Side-chain replacements in a nanobody modelled against a bacterial DUF985 domain-containing protein

Target sequence: MMQDLIRQLDLRPHPEGGHYRETLRLPPGSDGRSRMTAILFLLGPGERSHWHRVDAAELWLWHAGAPLTLAIADEPPLRLGANVTAGERPQALVPADAWQAAWAEQGWALVSCVVAPGFDFAGFELAPPDWQPRG

Starting nanobody sequence: QVQLVESGGGLVQAGGSLRLSCAASGFTSGILAMYWYRQAPGKEREWVAAIDSETGSTRYADSVKGRFTISRDNAKNTVYLQMNSLKPEDTAVYYCNVLAQDENGRFKSYWGQGTQVTVSA

Co-folded model of the target and the binder:
Amino acid sequence: MMQDLIRQLDLRPHPEGGHYRETLRLPPGSDGRSRMTAILFLLGPGERSHWHRVDAAELWLWHAGAPLTLAIADEPPLRLGANVTAGERPQALVPADAWQAAWAEQGWALVSCVVAPGFDFAGFELAPPDWQPRG
Amino acid sequence: QVQLVESGGGLVQAGGSLRLSCAASGFTSGILAMYWYRQAPGKEREWVAAIDSETGSTRYADSVKGRFTISRDNAKNTVYLQMNSLKPEDTAVYYCNVLAQDENGRFKSYWGQGTQVTVSA
Repeated sequence: MMQDLIRQLDLRPHPEGGHYRETLRLPPGSDGRSRMTAILFLLGPGERSHWHRVDAAELWLWHAGAPLTLAIADEPPLRLGANVTAGERPQALVPADAWQAAWAEQGWALVSCVVAPGFDFAGFELAPPDWQPRG
Repeated sequence: QVQLVESGGGLVQAGGSLRLSCAASGFTSGILAMYWYRQAPGKEREWVAAIDSETGSTRYADSVKGRFTISRDNAKNTVYLQMNSLKPEDTAVYYCNVLAQDENGRFKSYWGQGTQVTVSA
């Protein structure tokens, strides 16, 4: 169980699934929106980051634990992790407005998610529970 | 138990104004964000405006920027859409959408039944 990580990192549940804490929020630009935000994000075994999209580009950076599968709609899934020679990527970019989902089948995975311009829930959309991208 | 009740729709002349309300009740924890969508006859539902409940940050579709204002009253769990300078192309059923926790602590999106806005030339 990963409850010690949740407590030690002071994480709270995320609407998409998993647990997170915002670690960075840069001051707003001229439009009143933060220029960049970052979170720590923890996804446990059997948990999913359900299909969602954000109105800004989002960079996923893998830190620790099991490999993480990252799905971007209409693309083959990616594997985030440390084993570069086996095709795992330490980081991946999700374009703005692209539907995305993630899960960690082999155990918990710890990542950062960096969003620029910065994240808030006004720019967030969670898909219905049974929704999948085409195909 | 969760209910979203929209009101404030009606018939208005072009150039006029309407204020839509959406009263939210029955949730067990805070609302994360509130949204307005609309659907015109024969078209797909489109997003109109959003407000983050914690920060108050707002977003607007380009077609309504400068004319519509989303706001909230957290004490009443109510979100508003002030619609000014209405055009015939704003004619649609307007839907309230809320991101919140359900009774079991799961996050999900809730929809109202909609309120009709008709803008005559």

The site lay around target Pro13–Pro15 and Asp120–Phe124, with Arg33 and Asp55 alongside. The binder faced it with all three complementarity-determining regions (CDRs): Leu32 and Ala33 of CDR1 rested against target Phe121, Tyr35 hydrogen-bonded to the backbone of Phe121 and Phe124, CDR2 met Asp120–Ala122, and CDR3 covered Pro15. All structures and binding outcomes described here were predicted, not measured.

Numbering runs sequentially along each chain and follows no antibody scheme. Every replacement was in the binder, and each variant was compared with the parent sequence, the best design up to that point.

The first variant was Arg59→Lys + Phe107→Arg. Arg59, in CDR2, had formed salt bridges with target Asp55 and Asp120 and lain against Arg33 and Ala122, while Phe107, in CDR3, had covered target Pro13, His14 and Pro15. Carrying both replacements, the binder was predicted to attach far less firmly. No reliable pose emerged. Lysine may bridge the aspartates less well than arginine, or a charge may be unwelcome near Pro15, but the effects could not be separated.

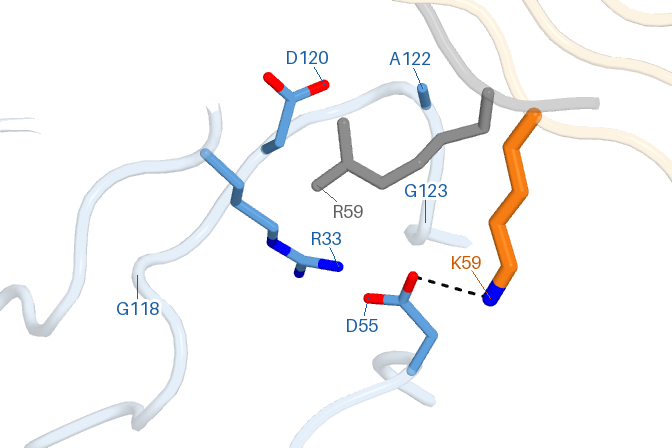
Arg59→Lys beside target Arg33, Asp55, Asp120 and Ala122, with the old side chain in gray, the new one in orange and target residues in blue. Here and below, any dashes link polar atoms that lie close in one sampled model; the text follows the consensus of the predictions, so the two can differ.

In Asp52→Leu + Phe107→Tyr, the CDR2 aspartate had hydrogen-bonded to the backbone of target Phe121, close to the like charge of Asp120, and Phe107 had lain over Pro13–Pro15. When the pair was introduced, predicted binding was greatly weakened. Leu52 rested on Asp120–Ala122 without the hydrogen bond, Tyr107 touched only Pro15, and binder Ser57 lost its bond to Asp120. The loss of polar anchoring was a plausible cause, although the tyrosine may have contributed.

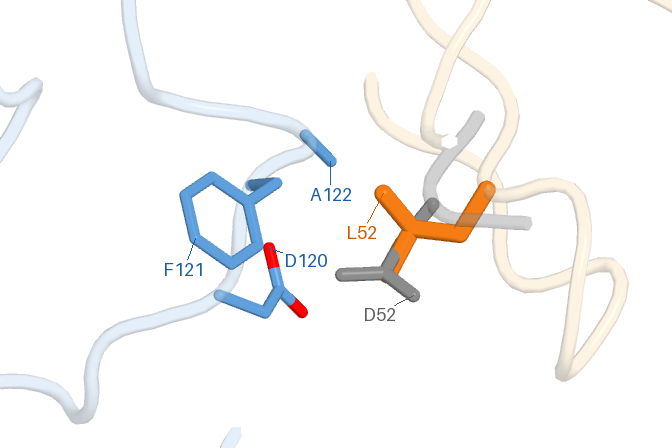
Asp52→Leu beside target Asp120, Phe121 and Ala122.

Asp52→Asn removed the charge near target Asp120 from the side chain that had bonded to the Phe121 backbone. Following this replacement, the binder was expected to bind about as tightly as the parent sequence, which was retained. Asn52 hydrogen-bonded to Asp120 instead, and binder Leu32 and Leu99 lost touch with Pro15. Any relief of charge repulsion may have been offset by the contacts given up.

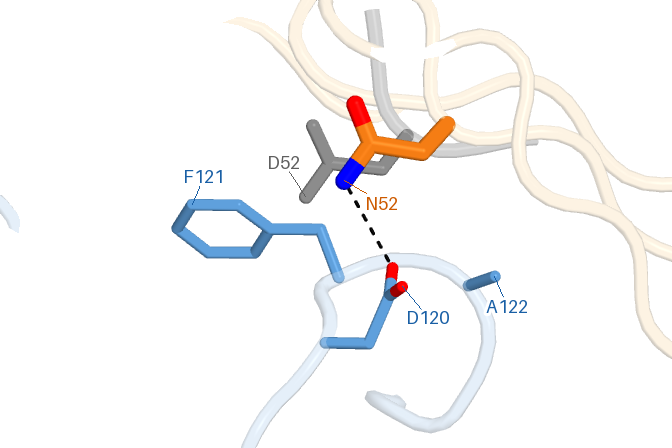
Asp52→Asn beside target Asp120, Phe121 and Ala122.

Asp52→Arg + Leu99→Trp changed the same backbone-bonding aspartate together with a CDR3 leucine that had rested on target Pro15, Phe121 and Phe124. Here the replacements lowered predicted binding sharply. The complex had no dependable pose. Arginine could in principle pair with Asp120, but both new side chains were much larger, and either may have overfilled its space.

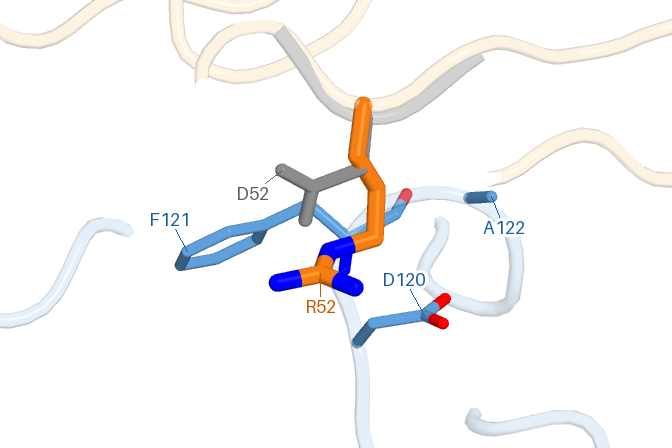
Asp52→Arg laid onto the parent pose, beside target Asp120, Phe121 and Ala122.

Leu99→Lys put a charged side chain in place of the leucine touching target Pro15, Phe121 and Phe124. For this variant, predicted binding deteriorated. Lys99 found no stable partner and the binder shifted, bringing its Gln101 to target Pro13 and Pro15 while Tyr35 lost its bond to the Phe124 backbone. The nonpolar patch probably offered nothing to compensate a lysine's charge.

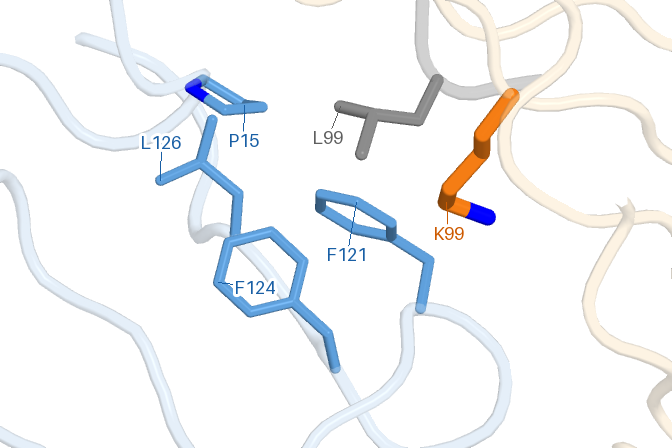
Leu99→Lys beside target Pro15, Phe121, Phe124 and Leu126.

Ser109→Asn altered a CDR3 residue that had made no lasting contact with the target. With this replacement, the modelled complex seemed more tightly bound. Asn109 hydrogen-bonded to the backbone of target Leu126, which the shorter serine presumably could not reach. The variant became the parent sequence.

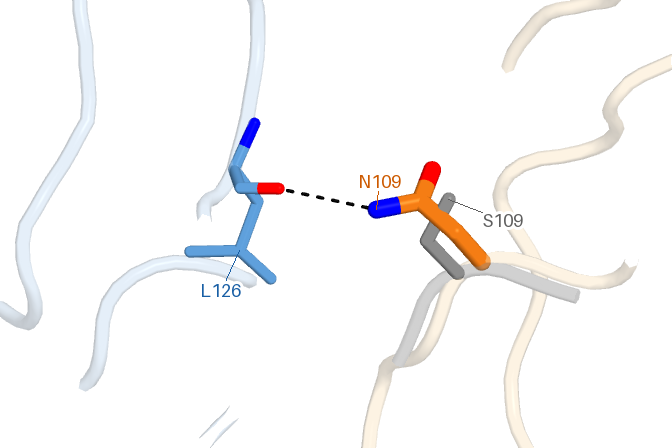
Ser109→Asn beside target Leu126.

Phe107→Ile exchanged the ring that now lay on target His14 and Pro15 for a branched aliphatic group. Carrying it, the binder was predicted to attach with about equal firmness, and the parent sequence was kept. Ile107 touched Pro15, Glu16, Phe124 and Leu126, and its main chain hydrogen-bonded to that of Pro15. The aromatic ring thus appeared dispensable, although the wider contact brought no net gain.

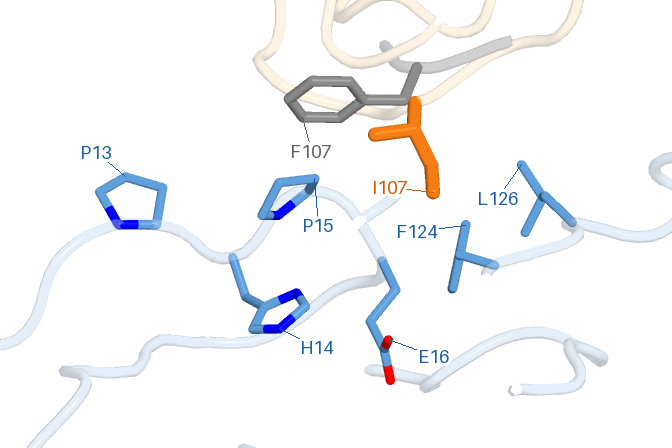
Phe107→Ile beside target His14, Pro15, Glu16, Phe124 and Leu126.

Phe107→Leu + Asn109→Tyr replaced the ring on target His14 and Pro15 and the amide bonded to the Leu126 backbone. When these were introduced, predicted binding was improved, and both were carried forward. Tyr109 kept the hydrogen bond and also lay against Leu126. Leu107 touched Pro15, Glu16 and Phe124 and made a backbone hydrogen bond to Glu16, while binder Arg106 reached Pro15 and Glu16. Added nonpolar contact may have helped, but this variant alone could credit neither replacement.

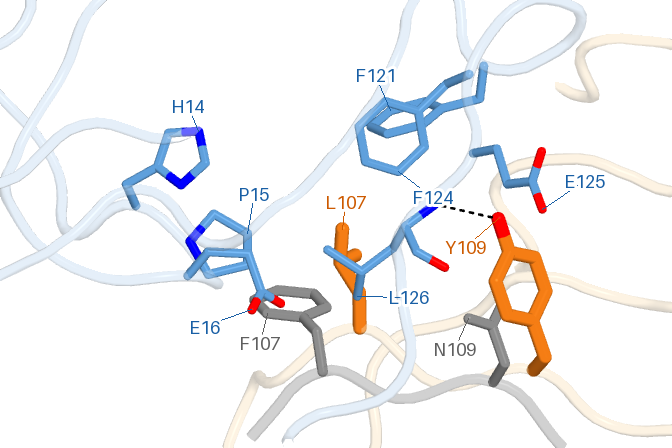
Phe107→Leu + Asn109→Tyr beside target Pro15, Glu16, Phe124 and Leu126.

Asn104→Glu added a negative charge at a CDR3 position with no steady partner on the target. Following the replacement, the binder was expected to bind about as tightly as before, and the change was not adopted. Glu104 likewise stayed clear of the target. Binder Arg106 lost its contacts with Pro15 and Glu16, which suggested that they mattered little.

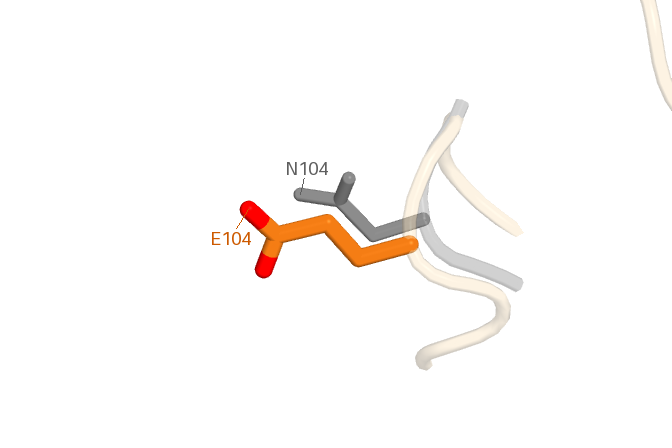
Asn104→Glu, with no target residue near enough to be drawn.

Tyr109→Asn removed the ring that had lain against target Leu126 and bonded to its backbone, leaving Leu107 in place. Here the replacement lowered predicted binding. Asn109 still made the hydrogen bond but no longer packed against Leu126, and small gains elsewhere did not compensate. This isolated a benefit of the tyrosine, probably its ability to combine a polar bond with nonpolar contact.

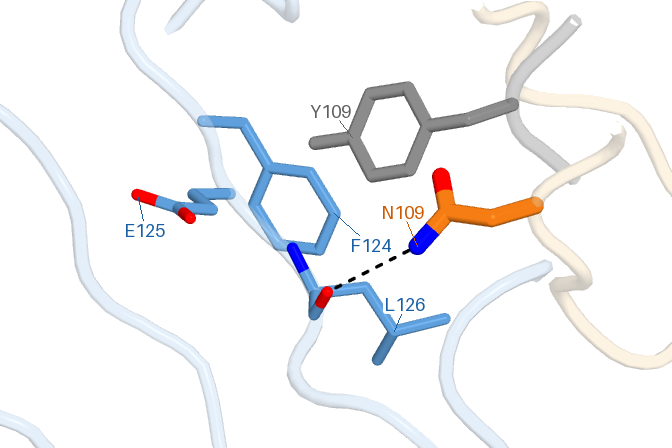
Tyr109→Asn beside target Phe124, Glu125 and Leu126.

Ser29→Phe placed an aromatic ring at a CDR1 position that had not engaged the target. For this variant, predicted binding persisted essentially unchanged, and the serine was retained. Phe29 found no partner either, so its hydrophobic surface presumably went unused. The Arg106 contacts again disappeared without evident cost.

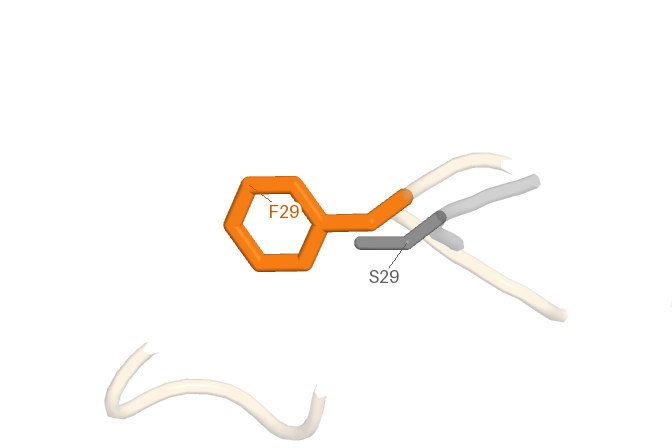
Ser29→Phe, with no target residue near enough to be drawn.

Asp52→Glu lengthened the acidic side chain that had lain against target Asp120 and bonded to the Phe121 backbone. With it, the modelled complex seemed far more loosely bound. No trustworthy pose was obtained. Because the charge was unchanged, length was the likely problem: an extra methylene could have displaced the carboxylate from its backbone partner or pushed it toward Asp120.

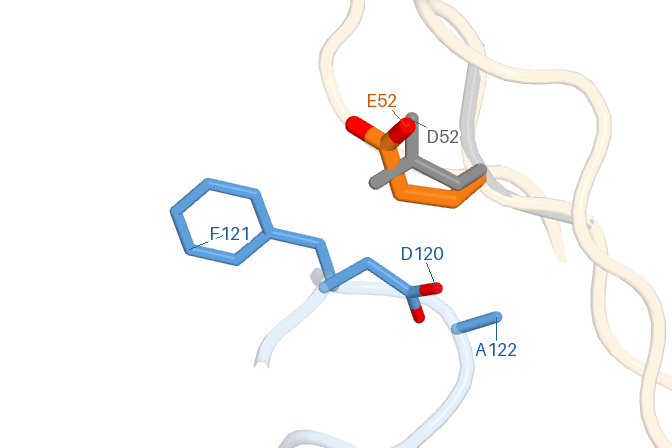
Asp52→Glu laid onto the parent pose, beside target Asp120, Phe121 and Ala122.

Ala50→Trp enlarged a CDR2 residue whose methyl group had rested on target Ala122. Carrying the tryptophan, the binder was predicted to attach far less firmly. It adopted no well-defined pose. Two alanines in contact implied a close approach of the chains, probably with no room for an indole ring.

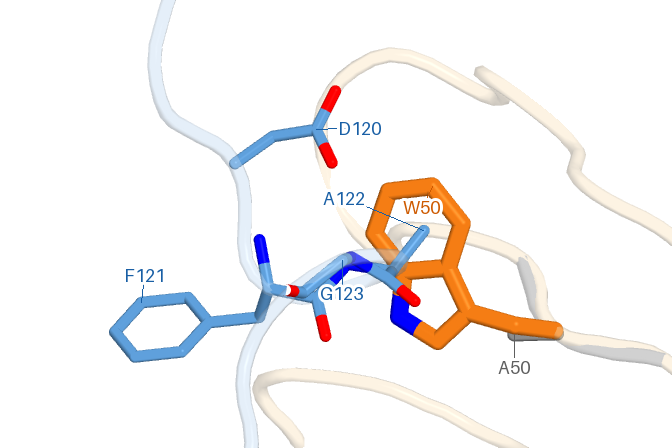
Ala50→Trp laid onto the parent pose, beside target Asp120, Phe121, Ala122 and Gly123.

Leu107→Gly removed the side chain that had touched target Pro15, Glu16 and Phe124. When it was introduced, predicted binding was improved, and the variant became the parent sequence. The main chain of Gly107 hydrogen-bonded to that of Pro15, binder Gln101 bonded to the Pro13 backbone, and Leu32 regained contact with Pro15. Ile107 had made the same main-chain bond without benefit, so that bond alone was an unlikely explanation. Glycine's small size and flexibility may have let the surrounding loop settle more favorably.

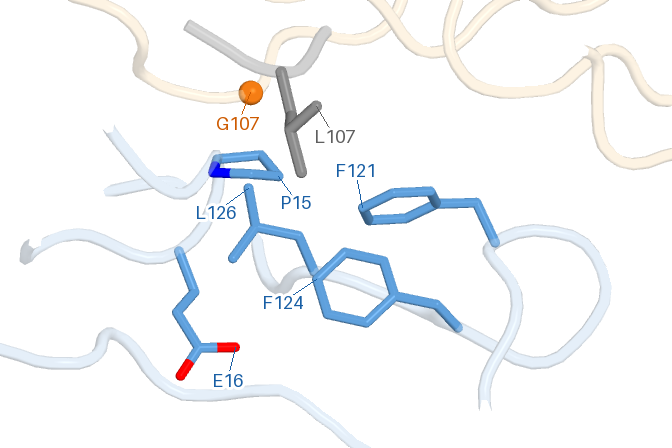
Leu107→Gly beside target Pro15, Glu16, Phe121, Phe124 and Leu126.

Asp52→Asn was then made in the Gly107, Tyr109 background, where the aspartate still lay against target Asp120 and bonded to the Phe121 backbone. Following the replacement, the binder was expected to bind less tightly. Asn52 again bonded to Asp120 instead, and this time binder Arg59 lost its salt bridge to that residue. The loss may explain why a previously neutral replacement now carried a cost.

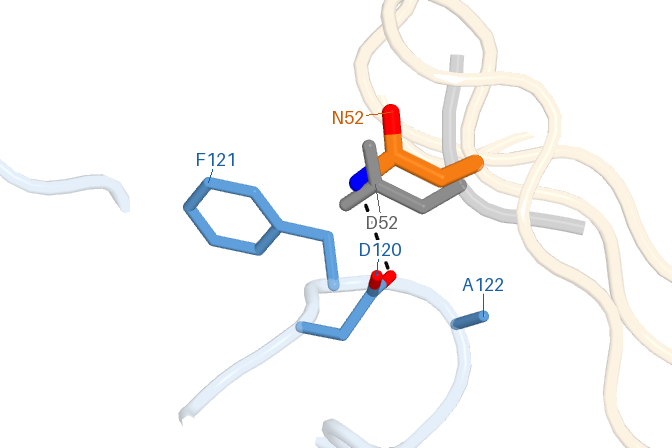
Asp52→Asn beside target Asp120, Phe121 and Ala122.

Leu99→Pro replaced the CDR3 leucine, by then resting on target Phe124 alone. Here the replacement lowered predicted binding markedly. Pro99 touched Pro15 instead and the binder shifted, so that its Gln101 left Pro13 and Pro15. A new salt bridge from binder Glu54 to target Arg12 did not make up the difference. Proline probably lacked the reach to cover Phe124 and may also have distorted the base of CDR3.

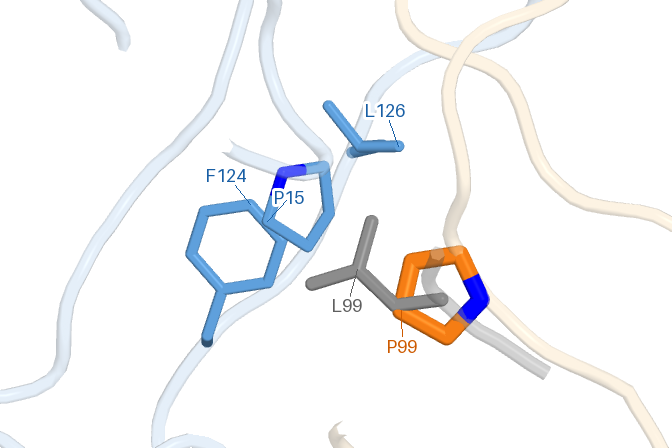
Leu99→Pro, with the old binder laid onto the new pose, beside target Pro15, Phe124 and Leu126.

Ala50→Met + Gly107→Thr enlarged both the alanine resting on target Ala122 and the glycine bonded to the Pro15 main chain. For this variant, predicted binding deteriorated severely. No credible pose was found. Crowding at position 50 would agree with the tryptophan result, but threonine could also have undone the advantage of glycine, and neither was tested alone.

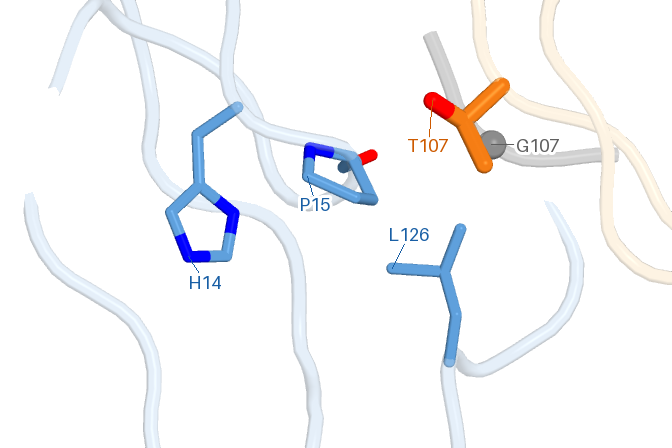
Gly107→Thr beside target His14, Pro15 and Leu126.

The best design overall differed from the start by Phe107→Gly + Ser109→Tyr. It was predicted to bind far better than the starting nanobody, with a confidently modelled interface.

Final nanobody sequence: QVQLVESGGGLVQAGGSLRLSCAASGFTSGILAMYWYRQAPGKEREWVAAIDSETGSTRYADSVKGRFTISRDNAKNTVYLQMNSLKPEDTAVYYCNVLAQDENGRGKYYWGQGTQVTVSA

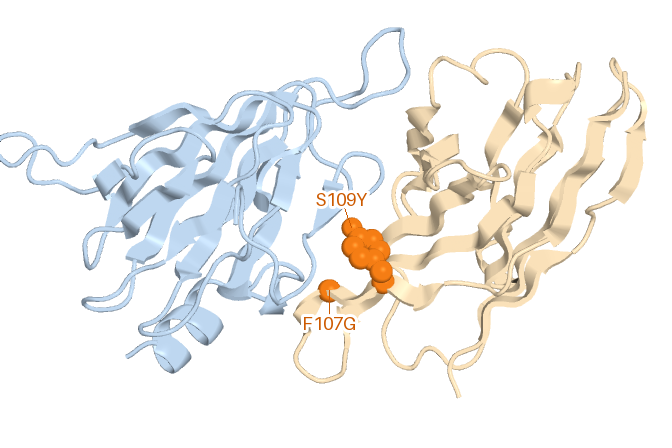
The whole final complex, with the target in pale blue, the binder in pale orange and the side chains that differ from the start as orange spheres.

Around target Asp120–Ala122, the predictions favored a close fit from CDR2: a small residue at binder position 50, a short aspartate at 52 bonding to the Phe121 backbone despite the neighboring like charge, and Ser57 and Arg59 engaging Asp120, with the arginine also bridging to Asp55. Leu32, Ala33 and Tyr35 met target Phe121 in the final model. These three and Ser57 were never varied, and Arg59 only in combination, so their roles rested mainly on modelled contacts.

In CDR3, the predictions favored nonpolar leucine at 99 against target Phe124, glycine at 107 beside the Pro15 main chain with Gln101 reaching Pro13, and tyrosine at 109 to both hydrogen-bond to and pack against Leu126. They disfavored bulk at 50, longer or nonpolar side chains at 52, and lysine or proline at 99, while asparagine at 52 was at best neutral. The replacements at 29 and 104, away from the target, offered no predicted gain.